Tuning an antibody Fv against a Clostridium beijerinckii phage protein

The starting design is an antibody Fv: VH: QVQLQESGPGLVKPSQTLSLTCTVSGYSIPRATLDNWIRQHPGKGLEWIGYITAAGSTNYNPSLKSRVTISRDTSKNQFSLKLSSVTAADTAVYYCARYHNSVVYWGQGTLVTVSS VL: DVVMTQSPLSLPVTLGQPASISCRSSQSLLNKYGLNVLEWFQQRPGQSPRLLIYGAFLRASGVPDRFSGSGSGTDFTLKISRVEAEDVGVYYCYQLMNGTATFGQGTKLEIK

Its target is a phage protein from Clostridium beijerinckii: MGTKMTIFFRKSTGDLADIIQGEQTMDMYGELKTDYELIYSFVVVDFDEYVMKNSRLFCIVDGKVKLKDVDELKKYM

Co-folded model of the target and the binder:
């Protein structure tokens, strides 16, 4: 149960915007879907606590979750 | 600003159920959160009890799992701990903590004494 | 269960001097994304804990840069480059991997 999570991310940068446990689509935004699709997309991945609670450390590259590179992580050092 | 506060009885009799509630104020519930209960026995270190996600999924400390239930009430921005069949060994300060976006918000802690 | 073992358990330090605390885990904390899921918490006397370090080396918001973390896999270190009076307290390492979390035993830092 709850073995998946949906990551909404900014298309231009790959930065994570929101993470919801379970499988979702942009349909969850209802009337706002059309506007949000201009900026965001989503991927469904395996549930991971550390990604969920530390989303600022990760980005989406080619549909996959990646740890940000060293230069970006230096903001948090 | 986000604040967490534990509430519940400070004195519980052996064999009863310890019941605590954590109330979160200062914003609406974020989706990407782990809401935790952690305790600290007198003069001892920290012990993780378990967490609950915004979606209601739970994971518990295996040593406590048979006696622990963590639940949430999203309409009140609350999450709760029930620990059944308590003994004097369950006397501790109990903390609630919300882990979100690389920040951890802690309650002040509440002492629960199990007295026989 | 992942066992977290800290050393030393008691650490007296002269004000202004460096301090170093070790944490060893019973299994690797390196996750599939290349991040060590190791955290350090500080608990000052009479206070709730606070997060100092996450991802083994990343400082939490508001944590002074005299605190640093290092290590990988099973061996991790928290360093304080110049101990101040406000650093008195107990320091815990912590992991959350595969759904269950554990704390180390704690290291009590005192000024002497």
């Amino acid at each position: 149960m709850g073995t998946k999570m949906t990551i909404f991310f900014r298309k231009s940068t790959g930065d994570l915007a929101d993470i919801i446990q379970g499988e979702q689509t942009m349909d969850m935004y209802g009337e706002l879907k059309t506007d949000y699709e201009l900026i965001y997309s989503f991927v469904v991945v395996d549930f991971d606590e550390y990604v969920m609670k530390n989303s600022r450390l990760f980005c989406i590259v080619d549909g996959k979750v990646k740890l940000k590179d060293v230069d970006e992580l230096k903001k948090y050092m | 600003q986000v604040q967490l506060q534990e509430s519940g009885p400070g004195l519980v009799k052996p064999s009863q159920t310890l019941s605590l509630t954590c109330t979160v104020s200062g914003y609406s519930i974020p989706r990407a959160t782990l809401d935790n209960w952690i305790r600290q026995h007198p003069g001892k270190g920290l012990e993780w009890i378990g967490y609950i996600t915004a979606a209601g999924s739970t994971n518990y400390n295996p040593s406590l799992k048979s006696r622990v239930t963590i639940s949430r009430d999203t309409s009140k921005n609350q999450f709760s701990l029930k620990l059944s069949s308590v003994t004097a060994a369950d006397t501790a300060v109990y903390y609630c903590a919300r882990y979100h976006n690389s920040v951890v918000y802690w309650g002040q802690g509440t002492l629960v004494t199990v007295s026989s | 269960d992942v066992v977290m073992t800290q050393s030393p358990l008691s650490l007296p330090v002269t004000l202004g001097q460096p301090a170093s605390i070790s944490c060893r885990s019973s299994q690797s904390l390196l996750n599939k994304y290349g991040l060590n899921v190791l955290e350090w918490f500080q608990q000052r006397p009479g206070q709730s804990p606070r997060l100092l370090i996450y991802g083994a080396f990343l400082r939490a918001s508001g944590v002074p840069d005299r605190f640093s973390g290092s290590g990988s896999g099973t061996d991790f270190t928290l360093k304080i480059s110049r101990v101040e009076a406000e650093d008195v307290g107990v320091y815990y390492c912590y992991q959350l991997m595969n759904g269950t979390a554990t704390f180390g035993q704690g290291t009590k830092l005192e000024i002497k």

Numbering is sequential along each chain, and binder residues are always marked heavy or light. The Fv sits on a target helix, with heavy Tyr51 hydrogen-bonding to target Glu49, and light Glu39 engaging target Tyr50 and Lys53. Heavy loops also reach the target strand from Asp18 to Gln21. All structures and outcomes here are computed predictions, untested by experiment.

Problem: Does heavy Leu34→Lys/heavy Tyr51→His/light Phe57→Ile reduce binding?

Solution: Yes, predicted binding falls sharply, so the starting design remains the current lead. Heavy Leu34 lay against target Glu49 and Lys53, heavy Tyr51 bonded to Glu49, and light Phe57 touched Met77. The candidate has no reliable pose, though lysine beside target Lys53 might be repelled.

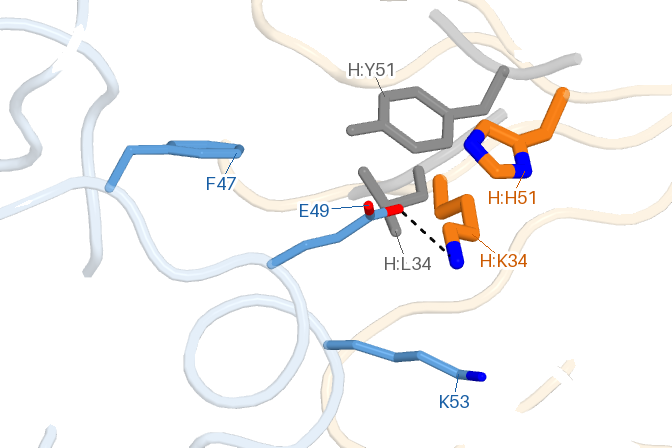
Heavy Leu34→Lys/heavy Tyr51→His near target Glu49 and Lys53, with old side chains gray, new ones orange and target residues blue. These views use one predicted model apiece and draw its polar contacts as dashes; the description keeps to bonds found in a majority of the models.

Problem: Can I order heavy Ser57→Tyr/heavy Tyr99→Phe without worrying about losing binding?

Solution: Yes, binding is predicted to improve, and both swaps carry forward. Heavy position 57 trades a hydrogen bond to target Gln21 for ring contacts with Gly2, Gln21 and Phe47, while heavy Phe99 still meets Lys53. The broader packing may help, but neither swap is tested alone.

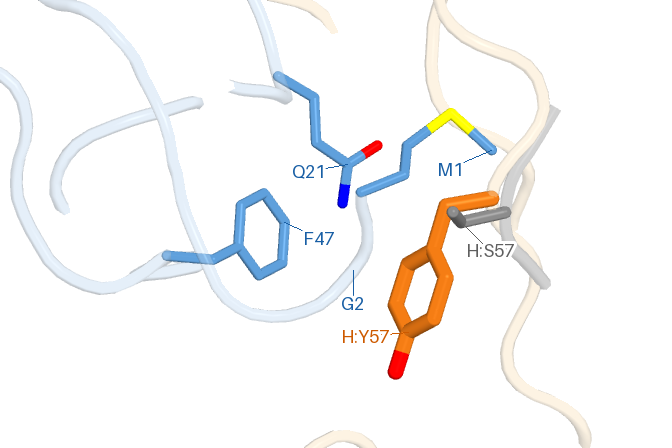
Heavy Ser57→Tyr near target Gly2, Gln21 and Phe47.

Problem: My supervisor asks: does heavy Tyr57→Met/light Tyr54→Leu bind better than the current lead?

Solution: No, they are predicted to be on par, so the lead stays. Methionine keeps contact with target Gln21 and Phe47, perhaps standing in for the ring. Light Leu54 only grazes target Leu57, where the tyrosine rested.

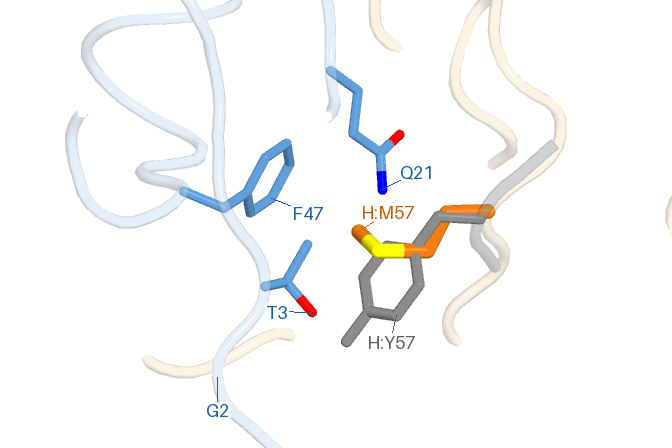
Heavy Tyr57→Met near target Gln21 and Phe47.

Problem: Is heavy Ala32→Thr/light Leu35→Val a help, a hindrance, or neither?

Solution: Neither, by prediction, and the swaps are left behind. Heavy Thr32 adds a hydrogen bond to the target Ile19 backbone, and light Val35 keeps target Tyr50 and Leu67 while adding Phe58. Light Glu39 loses its packing against Tyr50, possibly offsetting these gains.

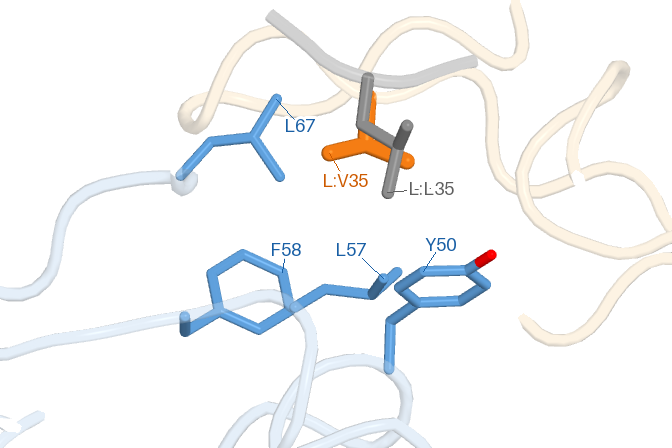
Light Leu35→Val near target Tyr50, Phe58 and Leu67.

Problem: Would dropping light Tyr33→Phe/light Leu38→His/light Tyr54→Arg from the panel mean missing a better binder?

Solution: No, drop it; predicted binding declines steeply. Light Phe33 retains target Val51, Phe58 and Val65, and light His38 loses only a faint touch. Light Arg54 exchanges packing against target Leu57 for a hydrogen bond to the Tyr76 backbone; its charge may suit that nonpolar spot poorly.

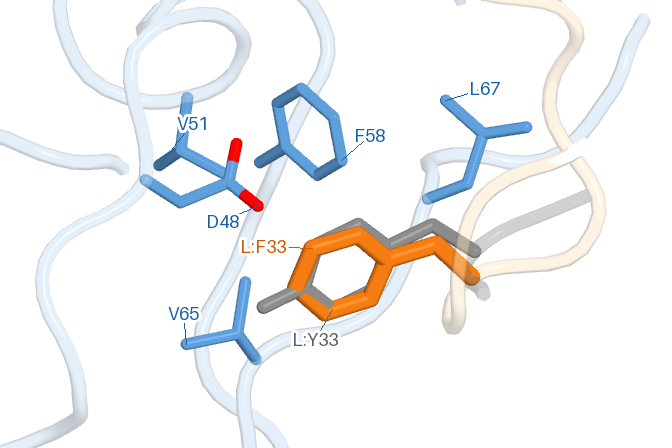
Light Tyr33→Phe near target Val51, Phe58 and Val65.

Problem: With light Lys32→Gln/light Asn36→Asp/light Phe57→Tyr, would the binder hold on more firmly?

Solution: Yes, more firmly as modelled, and this becomes the current lead. Light Gln32 newly brushes target Asp48, light Asp36 still skims Tyr50, and light Tyr57 keeps Met77. Such small contact changes do not explain the gain.

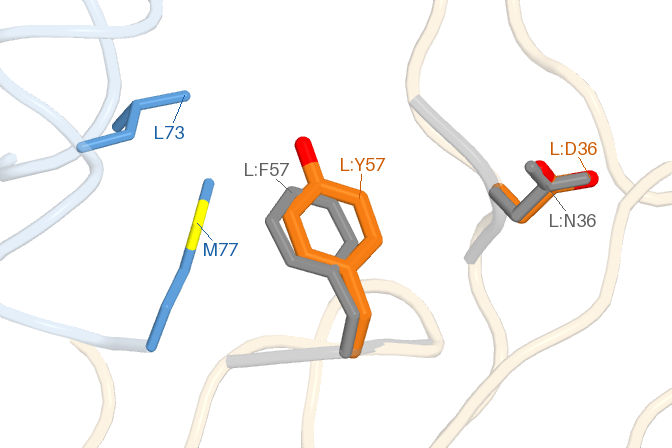
Light Phe57→Tyr/light Asn36→Asp, shown with target Leu73 and Met77.

Problem: Does heavy Tyr51→Leu/heavy Thr53→Pro/light Leu58→Ile reduce binding?

Solution: Yes, the predicted loss is large, and the lead stands. Leucine and proline lack the hydroxyls that could bond to target Glu49 and Gln21, while isoleucine reshapes a side chain that met Leu57, Tyr76 and Met77. Without a dependable pose, the cause stays uncertain.

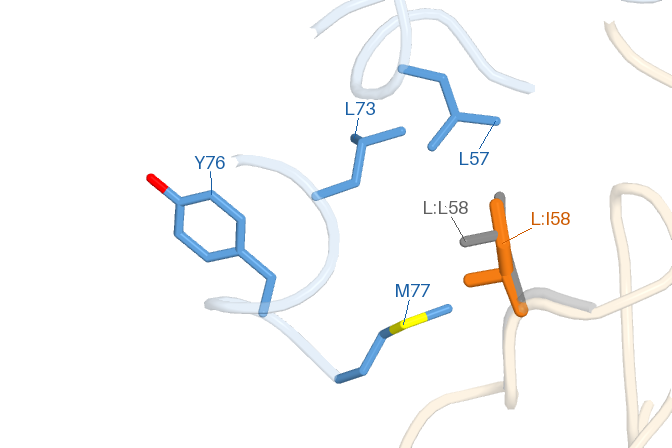
Light Leu58→Ile near target Leu57, Tyr76 and Met77.

Problem: Can I order heavy Leu34→Arg/light Leu35→Ile without risking binding?

Solution: No, binding is expected to drop far below the lead's. Heavy Leu34 nestled against target Glu49, Met52 and Lys53, and light Leu35 against Tyr50 and Leu67. The new contacts cannot be placed, but a positive charge at heavy position 34 is again a suspect.

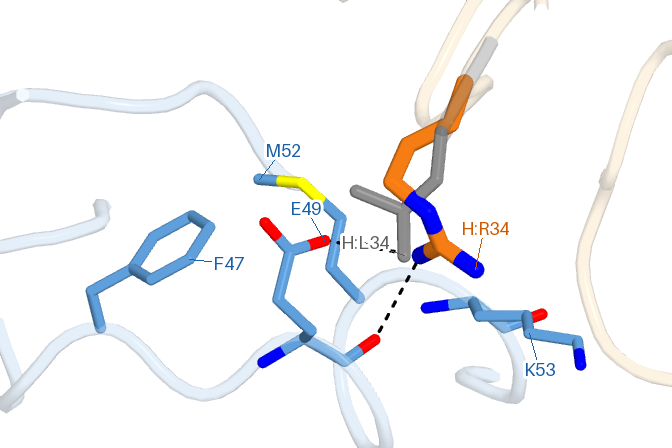
Heavy Leu34→Arg near target Glu49, Met52 and Lys53.

Problem: Could you check for my supervisor whether heavy Ala55→Pro/light Leu38→Ser/light Arg59→Trp/light Thr100→Asn beats the current lead?

Solution: Yes, it is the better predicted binder, and all four swaps carry forward. Heavy Pro55 extends contact from target Gln21 to Ile20. Light Trp59 lies against target Met77, replacing hydrogen bonds to the Tyr76 and Met77 backbone. Light Ser38 and light Asn100 make only glancing contacts. Added nonpolar packing may explain the gain, though no swap is isolated.

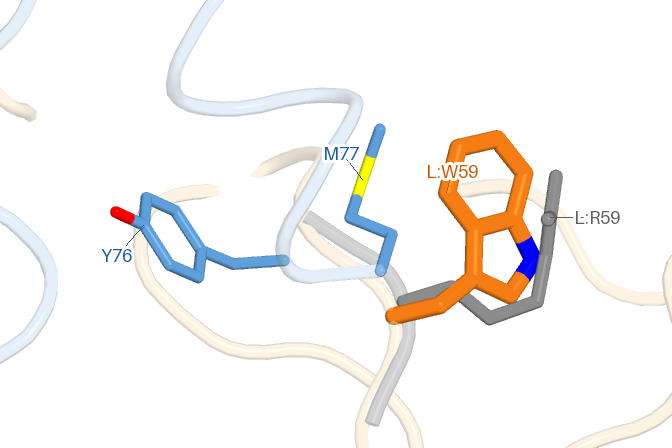
Light Arg59→Trp near target Tyr76 and Met77.

Problem: What is your verdict on heavy Thr33→Ala/heavy Pro55→Phe/light Leu96→Asn: help, hindrance, or neither?

Solution: A major predicted hindrance, so the lead stays. Light Asn96 hydrogen-bonds to target Lys53 but gives up leucine's packing against Glu49 and Lys53. Heavy Phe55 keeps Ile20 and Gln21, heavy Ala33 leaves Met52, and neighbouring heavy Ala32 loses its backbone bond to Ile19. Losses on either chain could matter.

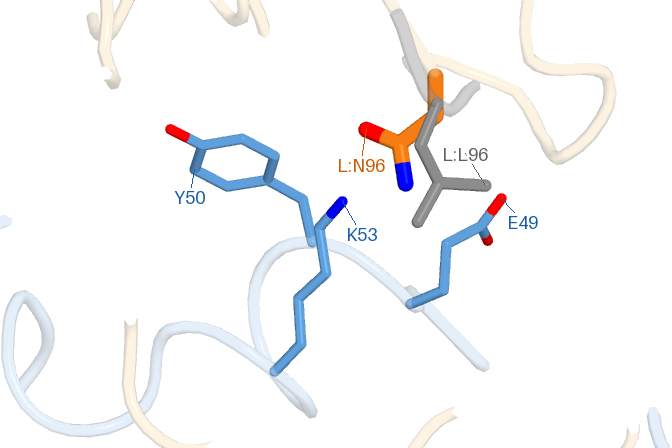
Light Leu96→Asn near target Glu49 and Lys53.

Problem: If I drop heavy Arg31→Gly/heavy Asn101→Asp, am I missing a better binder?

Solution: No, drop it; computed binding is much weaker. Heavy Asp101 adds a salt bridge to target Arg56, but heavy Gly31 forfeits one to Asp18, along with packing against Ile20 and Met28. Removing the arginine plausibly outweighs the new charge pair.

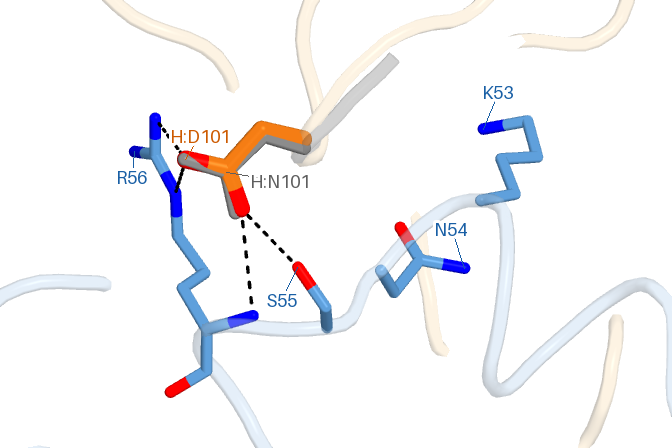
Heavy Asn101→Asp near target Lys53, Ser55 and Arg56.

Problem: Would heavy Pro55→Ser/heavy Val103→Glu/light Tyr57→Phe/light Asn98→Gln give a firmer hold?

Solution: No, the predicted hold is less firm, and the lead remains. Heavy Ser55 trades packing against target Ile20 and Gln21 for a Gln21 hydrogen bond. Heavy Glu103 gains a salt bridge to Arg56, light Phe57 settles against Met77, and light Gln98 still skims Glu49. The new polar contacts may not repay the lost proline packing.

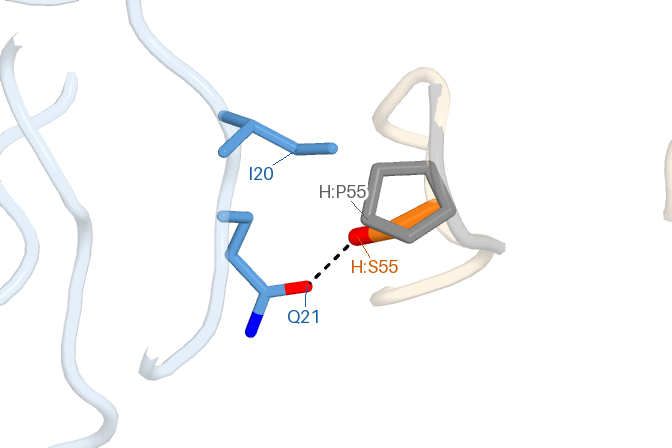
Heavy Pro55→Ser near target Ile20 and Gln21.

Problem: Does heavy Tyr51→Phe/light Tyr54→Arg reduce binding?

Solution: Yes, predicted binding falls far below the lead's. Phenylalanine lacks the hydroxyl that bonded to target Glu49, and arginine replaces a ring resting against Asn54 and Leu57. No trustworthy pose emerges, and either swap could be responsible.

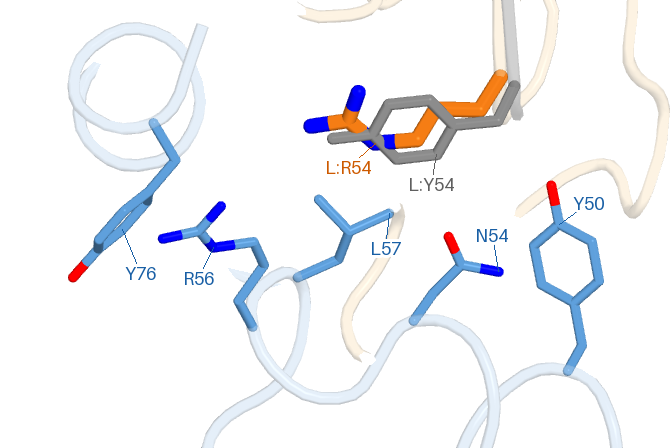
Light Tyr54→Arg near target Asn54 and Leu57.

Problem: Can I order heavy Thr33→Tyr/heavy Tyr57→Gln/light Glu39→Lys/light Tyr57→Phe and count on keeping binding?

Solution: No, a large drop is predicted, leaving the lead unchanged. Heavy Tyr57 covered target Met1, Gly2 and Gln21, and light Glu39 bonded to Tyr50 and Lys53; the other two positions hardly made contact. Reversing the charge facing Lys53 is a plausible cause, but the pose is unresolved.

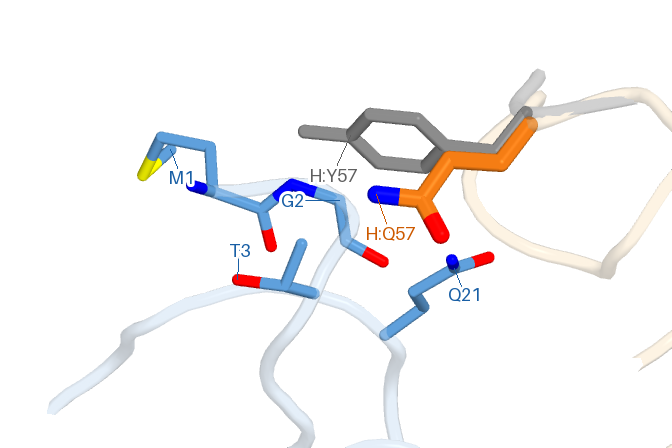
Heavy Tyr57→Gln near target Met1, Gly2 and Gln21, with the candidate laid onto the earlier pose.

Problem: My supervisor wants to know: is heavy Tyr57→Asn/light Tyr33→Arg/light Tyr54→Trp better than the current lead?

Solution: No, it is a far poorer predicted binder. The pose shifts, and heavy Asn57 has no stable contact. Light Arg33 leaves target Val51, Phe58 and Val65 for Tyr50 and a salt bridge with Asp48, while light Trp54 adds Arg56. Uncovering that hydrophobic patch probably contributes.

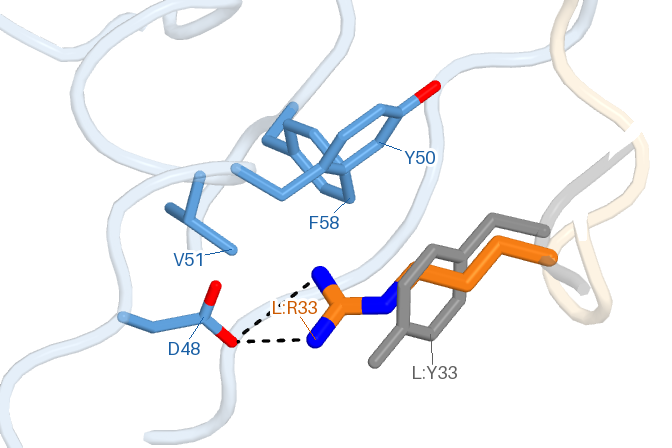
Light Tyr33→Arg near target Asp48, Val51 and Phe58, with the old binder laid onto the new pose.

Problem: Would you call heavy Tyr51→Phe/heavy Thr53→Asn a help, a hindrance, or neither?

Solution: A severe hindrance to predicted binding, so neither swap is kept. Both positions lose steady contact, including their hydrogen bonds to target Glu49 and Gln21, and the binder shifts. Those hydroxyls may help fix its orientation.

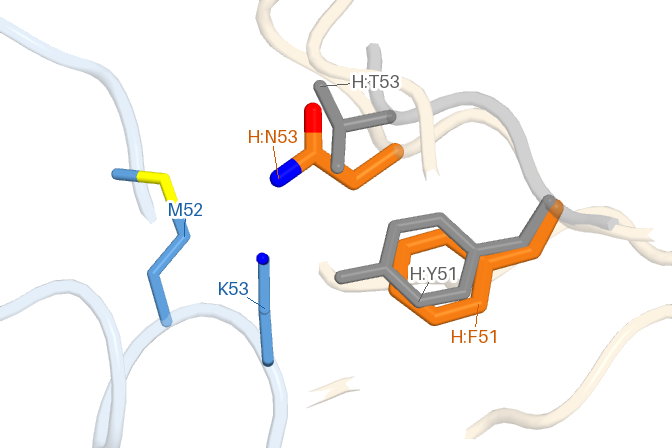
Heavy Thr53→Asn/heavy Tyr51→Phe with target Met52 and Lys53, the old binder laid onto the new pose.

The best design, predicted to bind far better than the start, is: VH: QVQLQESGPGLVKPSQTLSLTCTVSGYSIPRATLDNWIRQHPGKGLEWIGYITAPGYTNYNPSLKSRVTISRDTSKNQFSLKLSSVTAADTAVYYCARFHNSVVYWGQGTLVTVSS VL: DVVMTQSPLSLPVTLGQPASISCRSSQSLLNQYGLDVSEWFQQRPGQSPRLLIYGAYLWASGVPDRFSGSGSGTDFTLKISRVEAEDVGVYYCYQLMNGNATFGQGTKLEIK

It carries heavy Ala55→Pro/Ser57→Tyr/Tyr99→Phe and light Lys32→Gln/Asn36→Asp/Leu38→Ser/Phe57→Tyr/Arg59→Trp/Thr100→Asn.

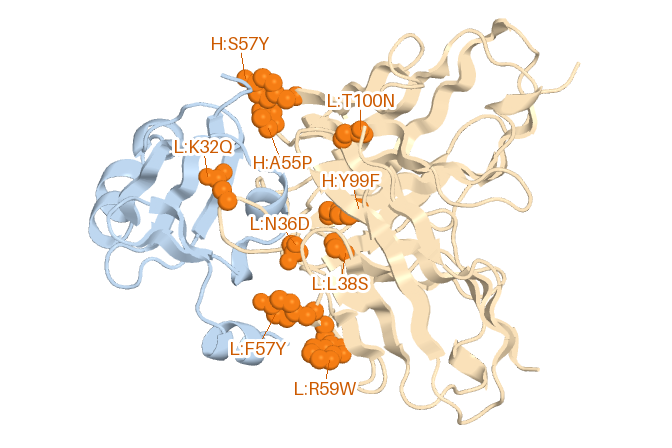
The final complex, with the target pale blue, the binder pale orange and changed side chains as orange spheres.

At the target helix, the predictions favor heavy Tyr51's hydroxyl facing Glu49, acidic light Glu39 facing Tyr50 and Lys53, and leucines at heavy 34 and light 96. Along the target strand, they favor heavy Arg31 against Asp18, heavy Thr53 bonding to Gln21, heavy Pro55, and tyrosine or methionine at heavy 57. The target's nonpolar patches appear to suit rings at light 33 and 59, and tyrosine or leucine at light 54.

Because swaps always come in groups, these preferences are inferences. The predictions argue against positive charges at heavy 34 or light 33, 39 and 54, against removing the hydroxyls at heavy 51 and 53, and against sacrificing established packing for a new salt bridge.